Engineer: The target is a bacterial NTF2 domain-containing protein: MIDFDSAKAACEAYVRCLTESDLEALLDLFADDAAIEDPVGTDWREGKEVLRAFYAEACQGVAKAELTGNPRVAGNEVAFPFNVTAGAPGQQVVINIIDIFKFNEDGKIATMRAFWGPNNMAS

The starting antibody Fv, numbered sequentially along each chain, is: VH: QVQLVQSGAEVKKPGASVKVSCKASGYTSSLFIVNWVRQAPGQGLEWMGWIFPLGGLTDYAQKVQGRVTMTADTSTSTAYMDLRSLRSDDTAVYYCARYLKKKGEPGIAVWGQGTTVTVSS VL: DIVMTQTPLSLSVTPGQPASISCKSSQSALDSDGIELLYWYLQKPGQPPQLLIYEGSNRASGVPDRFSGSGSGTDFTLKISRVEAEDVGIYYCMQIDKQHITFGQGTKVEIK

Predicted starting complex, target first:
């Protein structure tokens, strides 16, 4: 069971680290053997080395990320809505995303699933 | 670092079509816009449009509207530019380019090597 | 449509001397967030363009400090304090407006 404040802090750190391009702090949120499905329906990416490559590239494309509502916590999982703005000023796409984090016993993200698709994007 | 690798040179006749590919190397998030820019021999740079690969959102320059289709295959990290009804003045080097948010320097800074398309009768 | 006019279109410079390139746009580059959506690129012979200056005045990483950008709104200037042989090429200003990109005609810089 993860408490609400700890889960919320992880969500806030995730969007802050994406916005600030703080790759090491972002990766520190994850377990060493963490896996992500982003977006849902695509192949899982597993392990810190694969996640490092993925998030290094995401940080280069994301202009900002920001929460758009309160996180919802149940058991060892949190679901939260946030927006990602990708691209250069004047040429951007906004994506409305819901992530689900599943935490391990150490409070690290063991899995992440990101819900977004074509109907969640606007330019 | 991400690199953009484009398909090889093409020679086409007027009225044909060409499809240029642009593959991103390495692991990618697909959270990036790809711009297409061309340059006729001895001429300046001309923007053609952009695509956001996941979802296929596009916007095209008026000059090529109706003749261009930009697509992407996110499973291969590849963007495509298809130009139809080719004319001799479509002879150019075609570039793909993407935004790079590097610490303190947001800008369109990653460019492919270019693809020469020659349209001749 | 935005029209961007560079002057001069060609520039022949003695090594070590300064160079200045003007870019005038038919429409202000300032966006609603106060960002100048104006960029400078160098295209060296046989190469794709490379970013020099972003958002009006900021030097891209790895760009020598002899390059500087200035200006606002519709009038921008790129300066090279001391031109070197490696600076030869065509310089473009570029503007982003409502998803669209416009380039200036280019300025060819040569060493005489």
């Amino acid at each position: 069971m993860i408490d609400f404040d700890s889960a919320k802090a992880a969500c806030e750190a995730y969007v802050r680290c994406l916005t600030e391009s703080d790759l090491e702090a972002l990766l520190d949120l994850f377990a060493d053997d963490a896996a992500i499905e982003d977006p849902v329906g695509t192949d899982w990416r597993e392990g810190k080395e694969v996640l490092r490559a993925f998030y290094a590239e995401a940080c280069q494309g994301v202009a900002k990320a920001e929460l758009t509502g309160n996180p919802r916590v149940a058991g060892n999982e949190v679901a939260f809505p946030f927006n990602v703005t990708a691209g250069a000023p004047g040429q951007q796409v906004v994506i409305n995303i819901i992530d689900i984090f599943k935490f391990n016993e150490d409070g690290k993200i063991a899995t992440m699933r990101a819900f977004w698709g074509p109907n969640n994007m606007a330019s | 670092q991400v690199q953009l690798v484009q398909s090889g040179a093409e020679v086409k006749k007027p009225g044909a079509s060409v499809k240029v590919s642009c593959k991103a190397s390495g692991y990618t998030s697909s959270l990036f816009i790809v711009n297409w820019v061309r340059q006729a021999p001895g001429q300046g740079l001309e923007w053609m449009g952009w695509i956001f690969p996941l979802g296929g959102l596009t916007d095209y320059a008026q000059k090529v509207q109706g003749r261009v289709t930009m697509t992407a295959d996110t499973s291969t990290s590849t963007a495509y530019m298809d130009l139809r009804s080719l004319r001799s003045d479509d002879t150019a080097v075609y570039y793909c380019a993407r935004y790079l948010k590097k610490k303190g320097e947001p800008g369109i800074a990653v460019w492919g090597q270019g693809t020469t398309v020659t349209v001749s009768s | 449509d935005i029209v961007m006019t560079q002057t001069p279109l060609s520039l022949s410079v003695t090594p070590g001397q300064p160079a200045s390139i003007s870019c005038k746009s038919s429409q202000s580059a300032l966006d609603s967030d106060g960002i100048e959506l104006l960029y400078w690129y160098l295209q060296k012979p046989g190469q794709p363009p490379q970013l020099l200056i972003y958002e009006g005045s900021n030097r891209a990483s790895g760009v020598p400090d002899r390059f500087s950008g200035s200006g606002s709104g519709t009038d921008f200037t790129l300066k090279i304090s001391r031109v070197e042989a490696e600076d030869v090429g065509i310089y473009y200003c570029m503007q982003i407006d409502k998803q669209h990109i416009t380039f200036g005609q280019g300025t060819k810089v040569e060493i005489k």

Analyst: All structures and binding effects here are model predictions, and experiments might show something different.

Engineer: The first step changes heavy serine 29 to threonine in CDR-H1 and heavy phenylalanine 52 to asparagine in CDR-H2. What happens?

Analyst: Predicted affinity falls, so the start remains our reference, the best design so far. Heavy Ser29 rests against target Phe54 and Ala58, whereas threonine finds no lasting partner. Heavy Phe52 covers target Ala86, Val93, Ile95 and Met121, and asparagine keeps only Met121. Uncovering that hydrophobic patch probably costs something, though the two mutations are not separated.

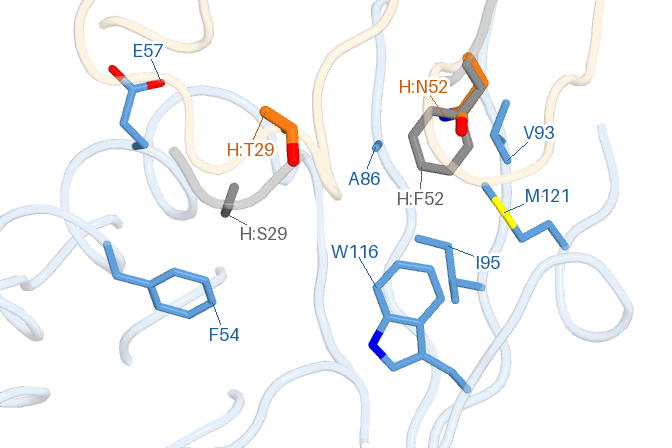
Heavy serine 29 to threonine and phenylalanine 52 to asparagine, with old side chains gray, new ones orange, and target residues including Phe54, Val93 and Met121 blue. Throughout, dashed lines are the polar contacts of just the one model drawn; the discussion ignores those that don't recur across predictions.

Engineer: What about heavy leucine 57 to lysine, in CDR-H2?

Analyst: It scores level with the reference and is not kept. Leucine lies against target Val93 and Met121, while lysine only grazes Met121 and Ser123, suggesting that this packing is dispensable.

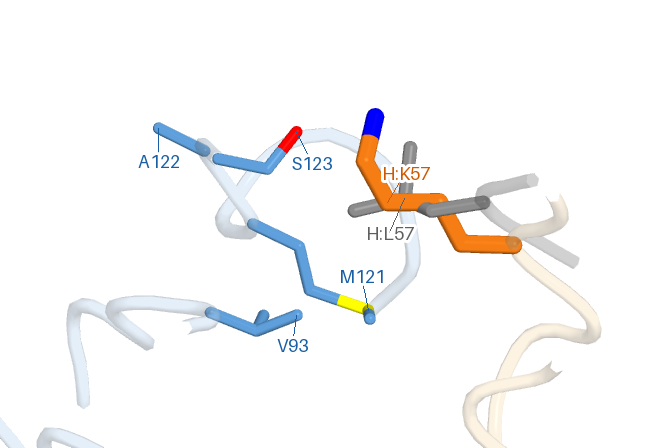
Heavy leucine 57 to lysine, beside target Val93, Met121 and Ser123.

Engineer: And heavy leucine 31 to glutamate, in CDR-H1?

Analyst: The prediction hardly moves, and the reference stands. Contact with target Ala58 gives way to a negative charge near target Glu57. Meanwhile, heavy Phe32 picks up target Ala58, Val62 and Ala86, which may offset the repulsion.

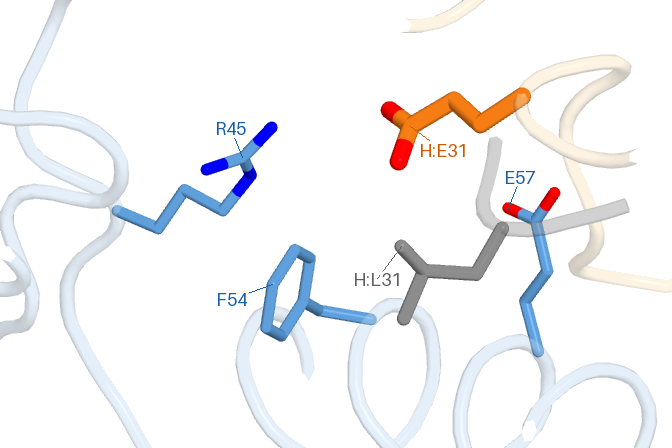
Heavy leucine 31 to glutamate near target Arg45, Phe54 and Glu57, with the old binder overlaid on the new pose.

Engineer: How do heavy tyrosine 27 to methionine and heavy asparagine 35 to leucine fare together in CDR-H1?

Analyst: The calculation disfavors the pair, so both are dropped. Heavy Tyr27 leans on target Ala53, whereas methionine just brushes Glu57. Heavy Asn35 hydrogen-bonds to target Gln91, which leucine's side chain cannot do, and heavy Ile33 also loses target Gln91 and Val93. The missing bond is a plausible cause, but either mutation could contribute.

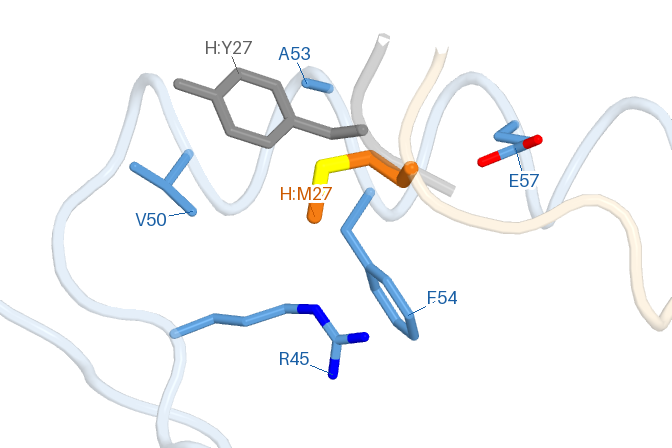
Heavy tyrosine 27 to methionine, with target residues including Ala53 and Glu57.

Engineer: Suppose we change heavy threonine 28 to valine in CDR-H1 and light glutamine 99 to glycine in CDR-L3.

Analyst: That comes out ahead in the prediction and becomes the reference. Heavy Thr28 packs against target Glu57 and bonds through its backbone to Arg45; valine merely skims Glu57. Light Gly99 gives up glutamine's packing on target Gln91 and its bonds to the Gln92 and Ser123 backbones, but retains its own backbone bonds to Gly90 and Gln91. These losses do not explain the gain, and neither mutation can be credited alone.

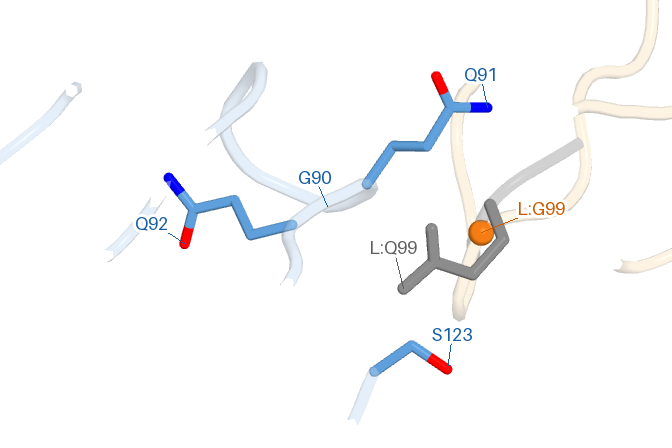
Light glutamine 99 to glycine, beside target Gly90, Gln91, Gln92 and Ser123.

Engineer: What does heavy serine 29 to lysine do?

Analyst: Predicted affinity is about the same, so serine stays. In this reference it touches target Phe54, Glu57 and Ala58 and bonds to the Ala58 backbone. Lysine makes only a bond from its backbone to Glu57, with no salt bridge despite the opposite charges.

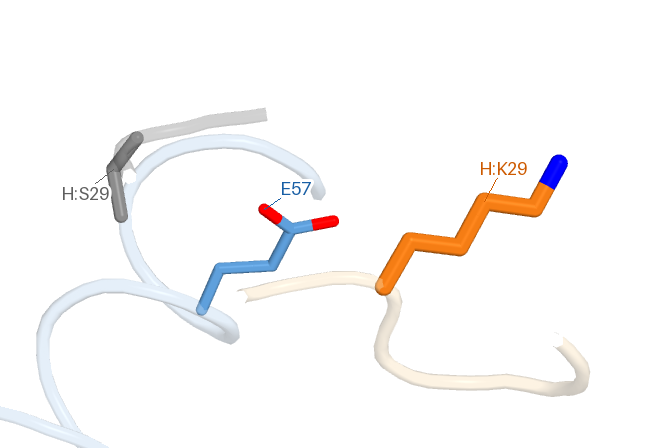
Heavy serine 29 to lysine near target Glu57, with the old binder superimposed on the new pose.

Engineer: In CDR-H3, how about heavy tyrosine 99 to asparagine?

Analyst: Predicted affinity rises, and the mutation is carried forward. Tyrosine sits against target Gly87 and Ala88, while asparagine scarcely reaches Ala88. However, heavy Pro106 now meets target Pro89, and heavy Ser29 bonds to the target Glu57 backbone. Removing the bulky ring may let the loops settle more closely.

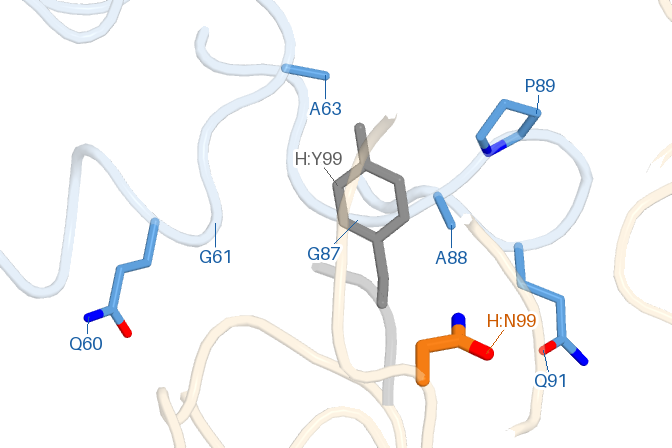
Heavy tyrosine 99 to asparagine, with target residues including Gly87, Ala88 and Pro89.

Engineer: And light isoleucine 101 to valine, in CDR-L3?

Analyst: The calculation has no preference, so isoleucine remains. Both residues are at the fringe of target Gln91, where one carbon less probably matters little.

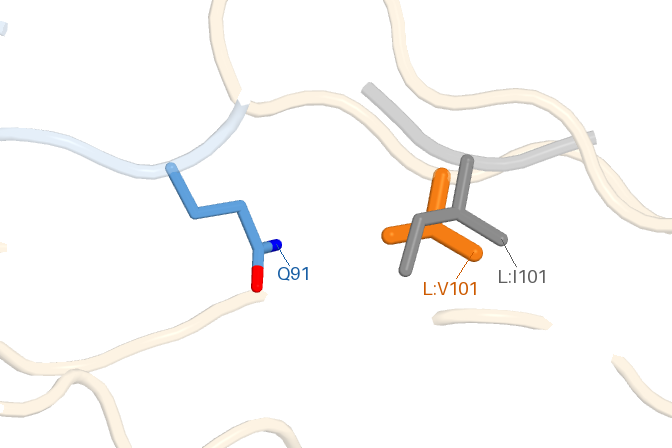
Light isoleucine 101 to valine, near target Gln91.

Engineer: What follows from heavy proline 106 to isoleucine, in CDR-H3?

Analyst: A predicted tie, which leaves proline in place. Either side chain offers target Pro89 a nonpolar surface, so the rigid ring seems unnecessary.

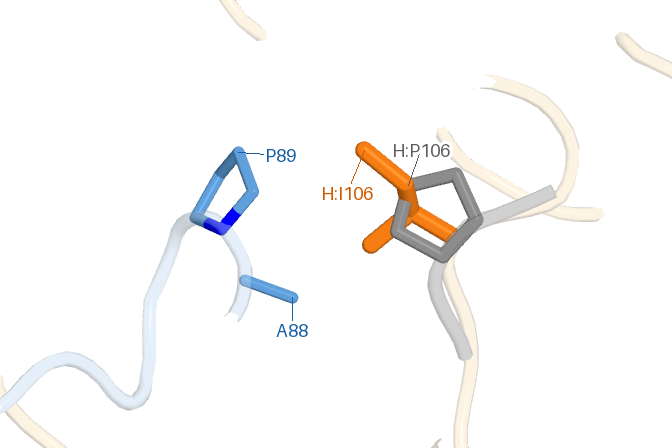
Heavy proline 106 to isoleucine, beside target Ala88 and Pro89.

Engineer: How does heavy asparagine 99 to serine compare?

Analyst: It is expected to make little difference, and asparagine stays. Both make only glancing contact with target Ala88, consistent with this position suiting a small residue.

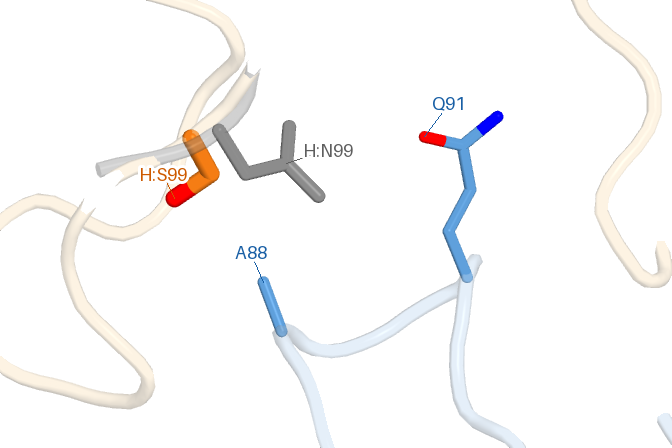
Heavy asparagine 99 to serine, near target Ala88 and Gln91.

Engineer: What about heavy leucine 54 to tyrosine, in CDR-H2?

Analyst: It scores below the reference and is set aside. Tyrosine keeps leucine's contact with target Trp116, adds Ile95 and hydrogen-bonds to Asp38. Elsewhere, heavy Tyr27 loses its bond to target Glu57, and heavy Lys102 loses its packing against target Val62. Those losses may outweigh the local gains.

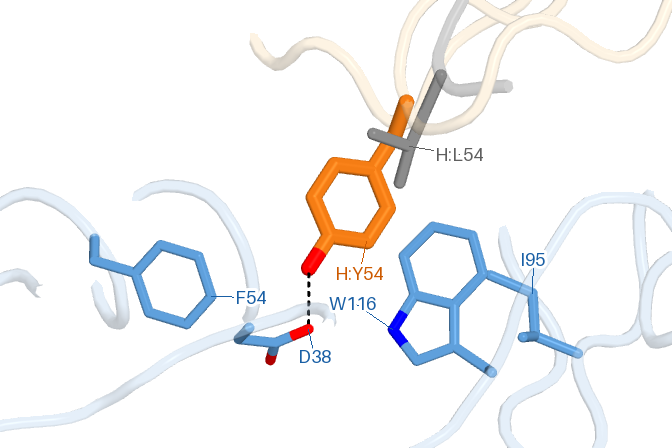
Heavy leucine 54 to tyrosine, among target Asp38, Phe54, Ile95 and Trp116.

Engineer: And heavy lysine 101 to asparagine, in CDR-H3?

Analyst: The calculation favors it, making this the new reference. In the starting design this lysine bonds to target Ser21 and nearby backbone, but by now it only grazes Ala88, as does asparagine. Heavy Ile33 gains packing with target Val93, and heavy Asn99 with target Ala88, while heavy Tyr27 and Ser29 lose bonds to target Glu57. Shedding a long, unengaged side chain may improve the fit, though the contacts leave the cause unclear.

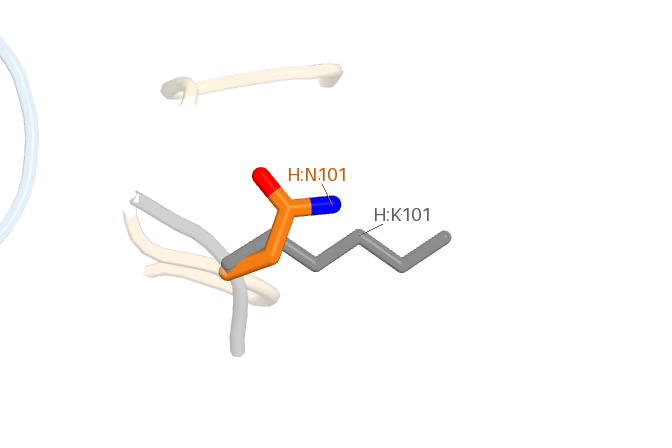
Heavy lysine 101 to asparagine, with no target residue close enough to show.

Engineer: What if heavy leucine 31 to methionine is paired with heavy leucine 54 to tryptophan?

Analyst: Predicted affinity holds steady, so both leucines stay. Methionine adds target Val62 to the existing Ala58, Gly61 and Ala86 contacts. Tryptophan adds target Phe54 and Glu57 to Trp116. The wider contact brings no net computed benefit, although opposing effects could be hidden within the pair.

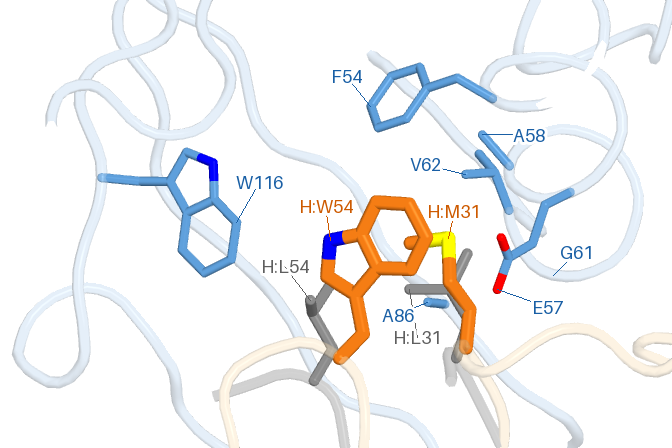
Heavy leucine 31 to methionine and leucine 54 to tryptophan, with target residues including Phe54, Val62 and Trp116.

Engineer: How does changing heavy valine 28 to threonine, its starting residue, turn out?

Analyst: The two score alike, and valine is retained. Each just brushes target Glu57 and Gln60. This suggests that light Gly99 drove the earlier paired gain, though the surrounding design has since changed.

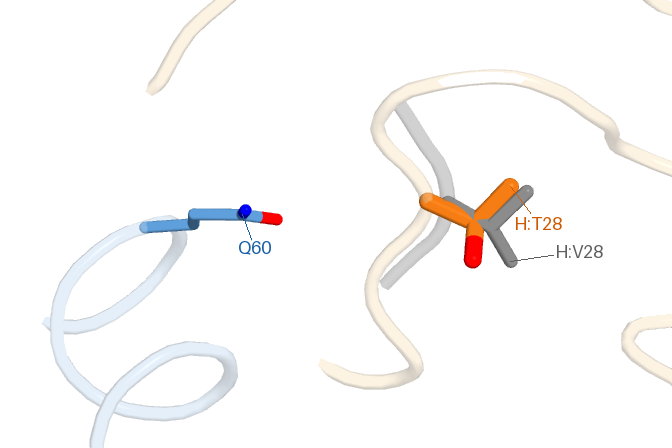
Heavy valine 28 to threonine, near target Gln60.

Engineer: What about heavy phenylalanine 32 to tyrosine, in CDR-H1?

Analyst: That is expected to hurt, so phenylalanine stays. Both rings lie on target Gln60, Gly61 and Gly87, and the hydroxyl adds a bond to the Gln60 backbone. Other contacts also appear, but heavy Ile33 loses target Val93, heavy Asn99 loses Ala88, and heavy Tyr27 trades Gln60 for Glu57. Accommodating the hydroxyl may disturb neighboring packing.

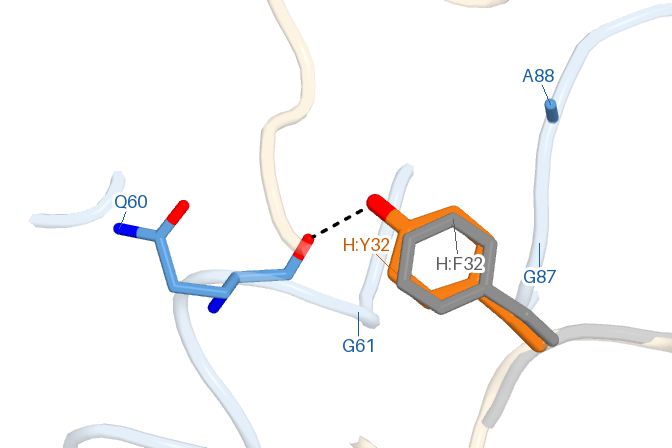
Heavy phenylalanine 32 to tyrosine, beside target Gln60, Gly61, Gly87 and Ala88.

Engineer: And heavy valine 28 to serine?

Analyst: The prediction is essentially unchanged, and the reference keeps valine. Serine likewise skims target Glu57 and Gln60, so this position appears to accept small residues of either polarity.

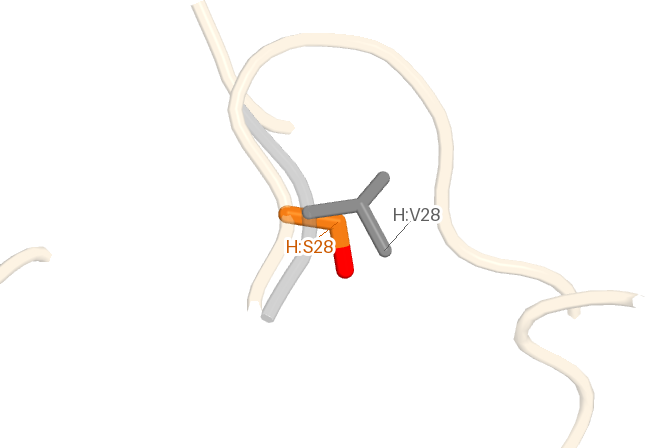
Heavy valine 28 to serine, with no target residue near enough to draw.

Engineer: Which design is best overall?

Analyst: The one combining heavy Val28, Asn99 and Asn101 with light Gly99. It scores far above the start, and its interface is predicted with confidence: VH: QVQLVQSGAEVKKPGASVKVSCKASGYVSSLFIVNWVRQAPGQGLEWMGWIFPLGGLTDYAQKVQGRVTMTADTSTSTAYMDLRSLRSDDTAVYYCARNLNKKGEPGIAVWGQGTTVTVSS VL: DIVMTQTPLSLSVTPGQPASISCKSSQSALDSDGIELLYWYLQKPGQPPQLLIYEGSNRASGVPDRFSGSGSGTDFTLKISRVEAEDVGIYYCMQIDKGHITFGQGTKVEIK

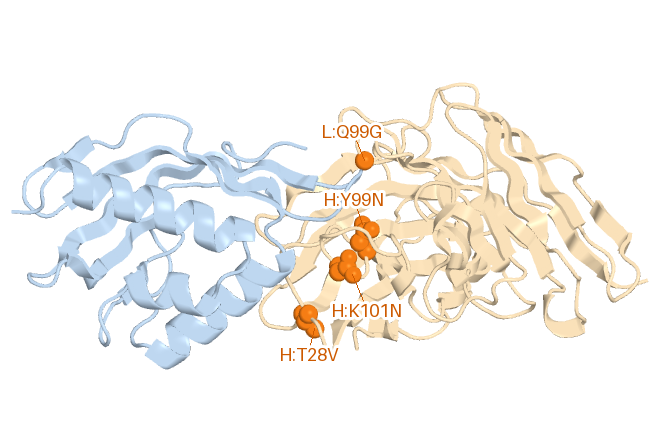
The final complex, with the target pale blue, the binder pale orange and side chains that differ from the start as orange spheres.

Engineer: What does this target want from a binder?

Analyst: The predictions favor nonpolar cover around a few hydrogen bonds. Aromatic heavy Phe52 covers target Ala86, Val93 and Met121, heavy Phe32 lies on target Gln60, Gly61 and Gly87, and heavy Leu54 meets target Trp116. The amide of heavy Asn35 bonds to target Gln91, while heavy Lys102 bonds to target Ser21 and the Cys59 and Val62 backbones. Support for heavy Phe52 and Asn35 comes from paired mutations, and for heavy Lys102 from the modelled structure alone.

Around the target loop from Gly87 to Gln91, the calculation prefers less bulk: glycine at light 99, bonding through its backbone, asparagine or serine at heavy 99, and asparagine at heavy 101. Heavy 28, 31, 57 and 106 tolerate the alternatives tried. The predictions argue against tyrosine at heavy 32, 54 or 99, even where it adds a hydrogen bond.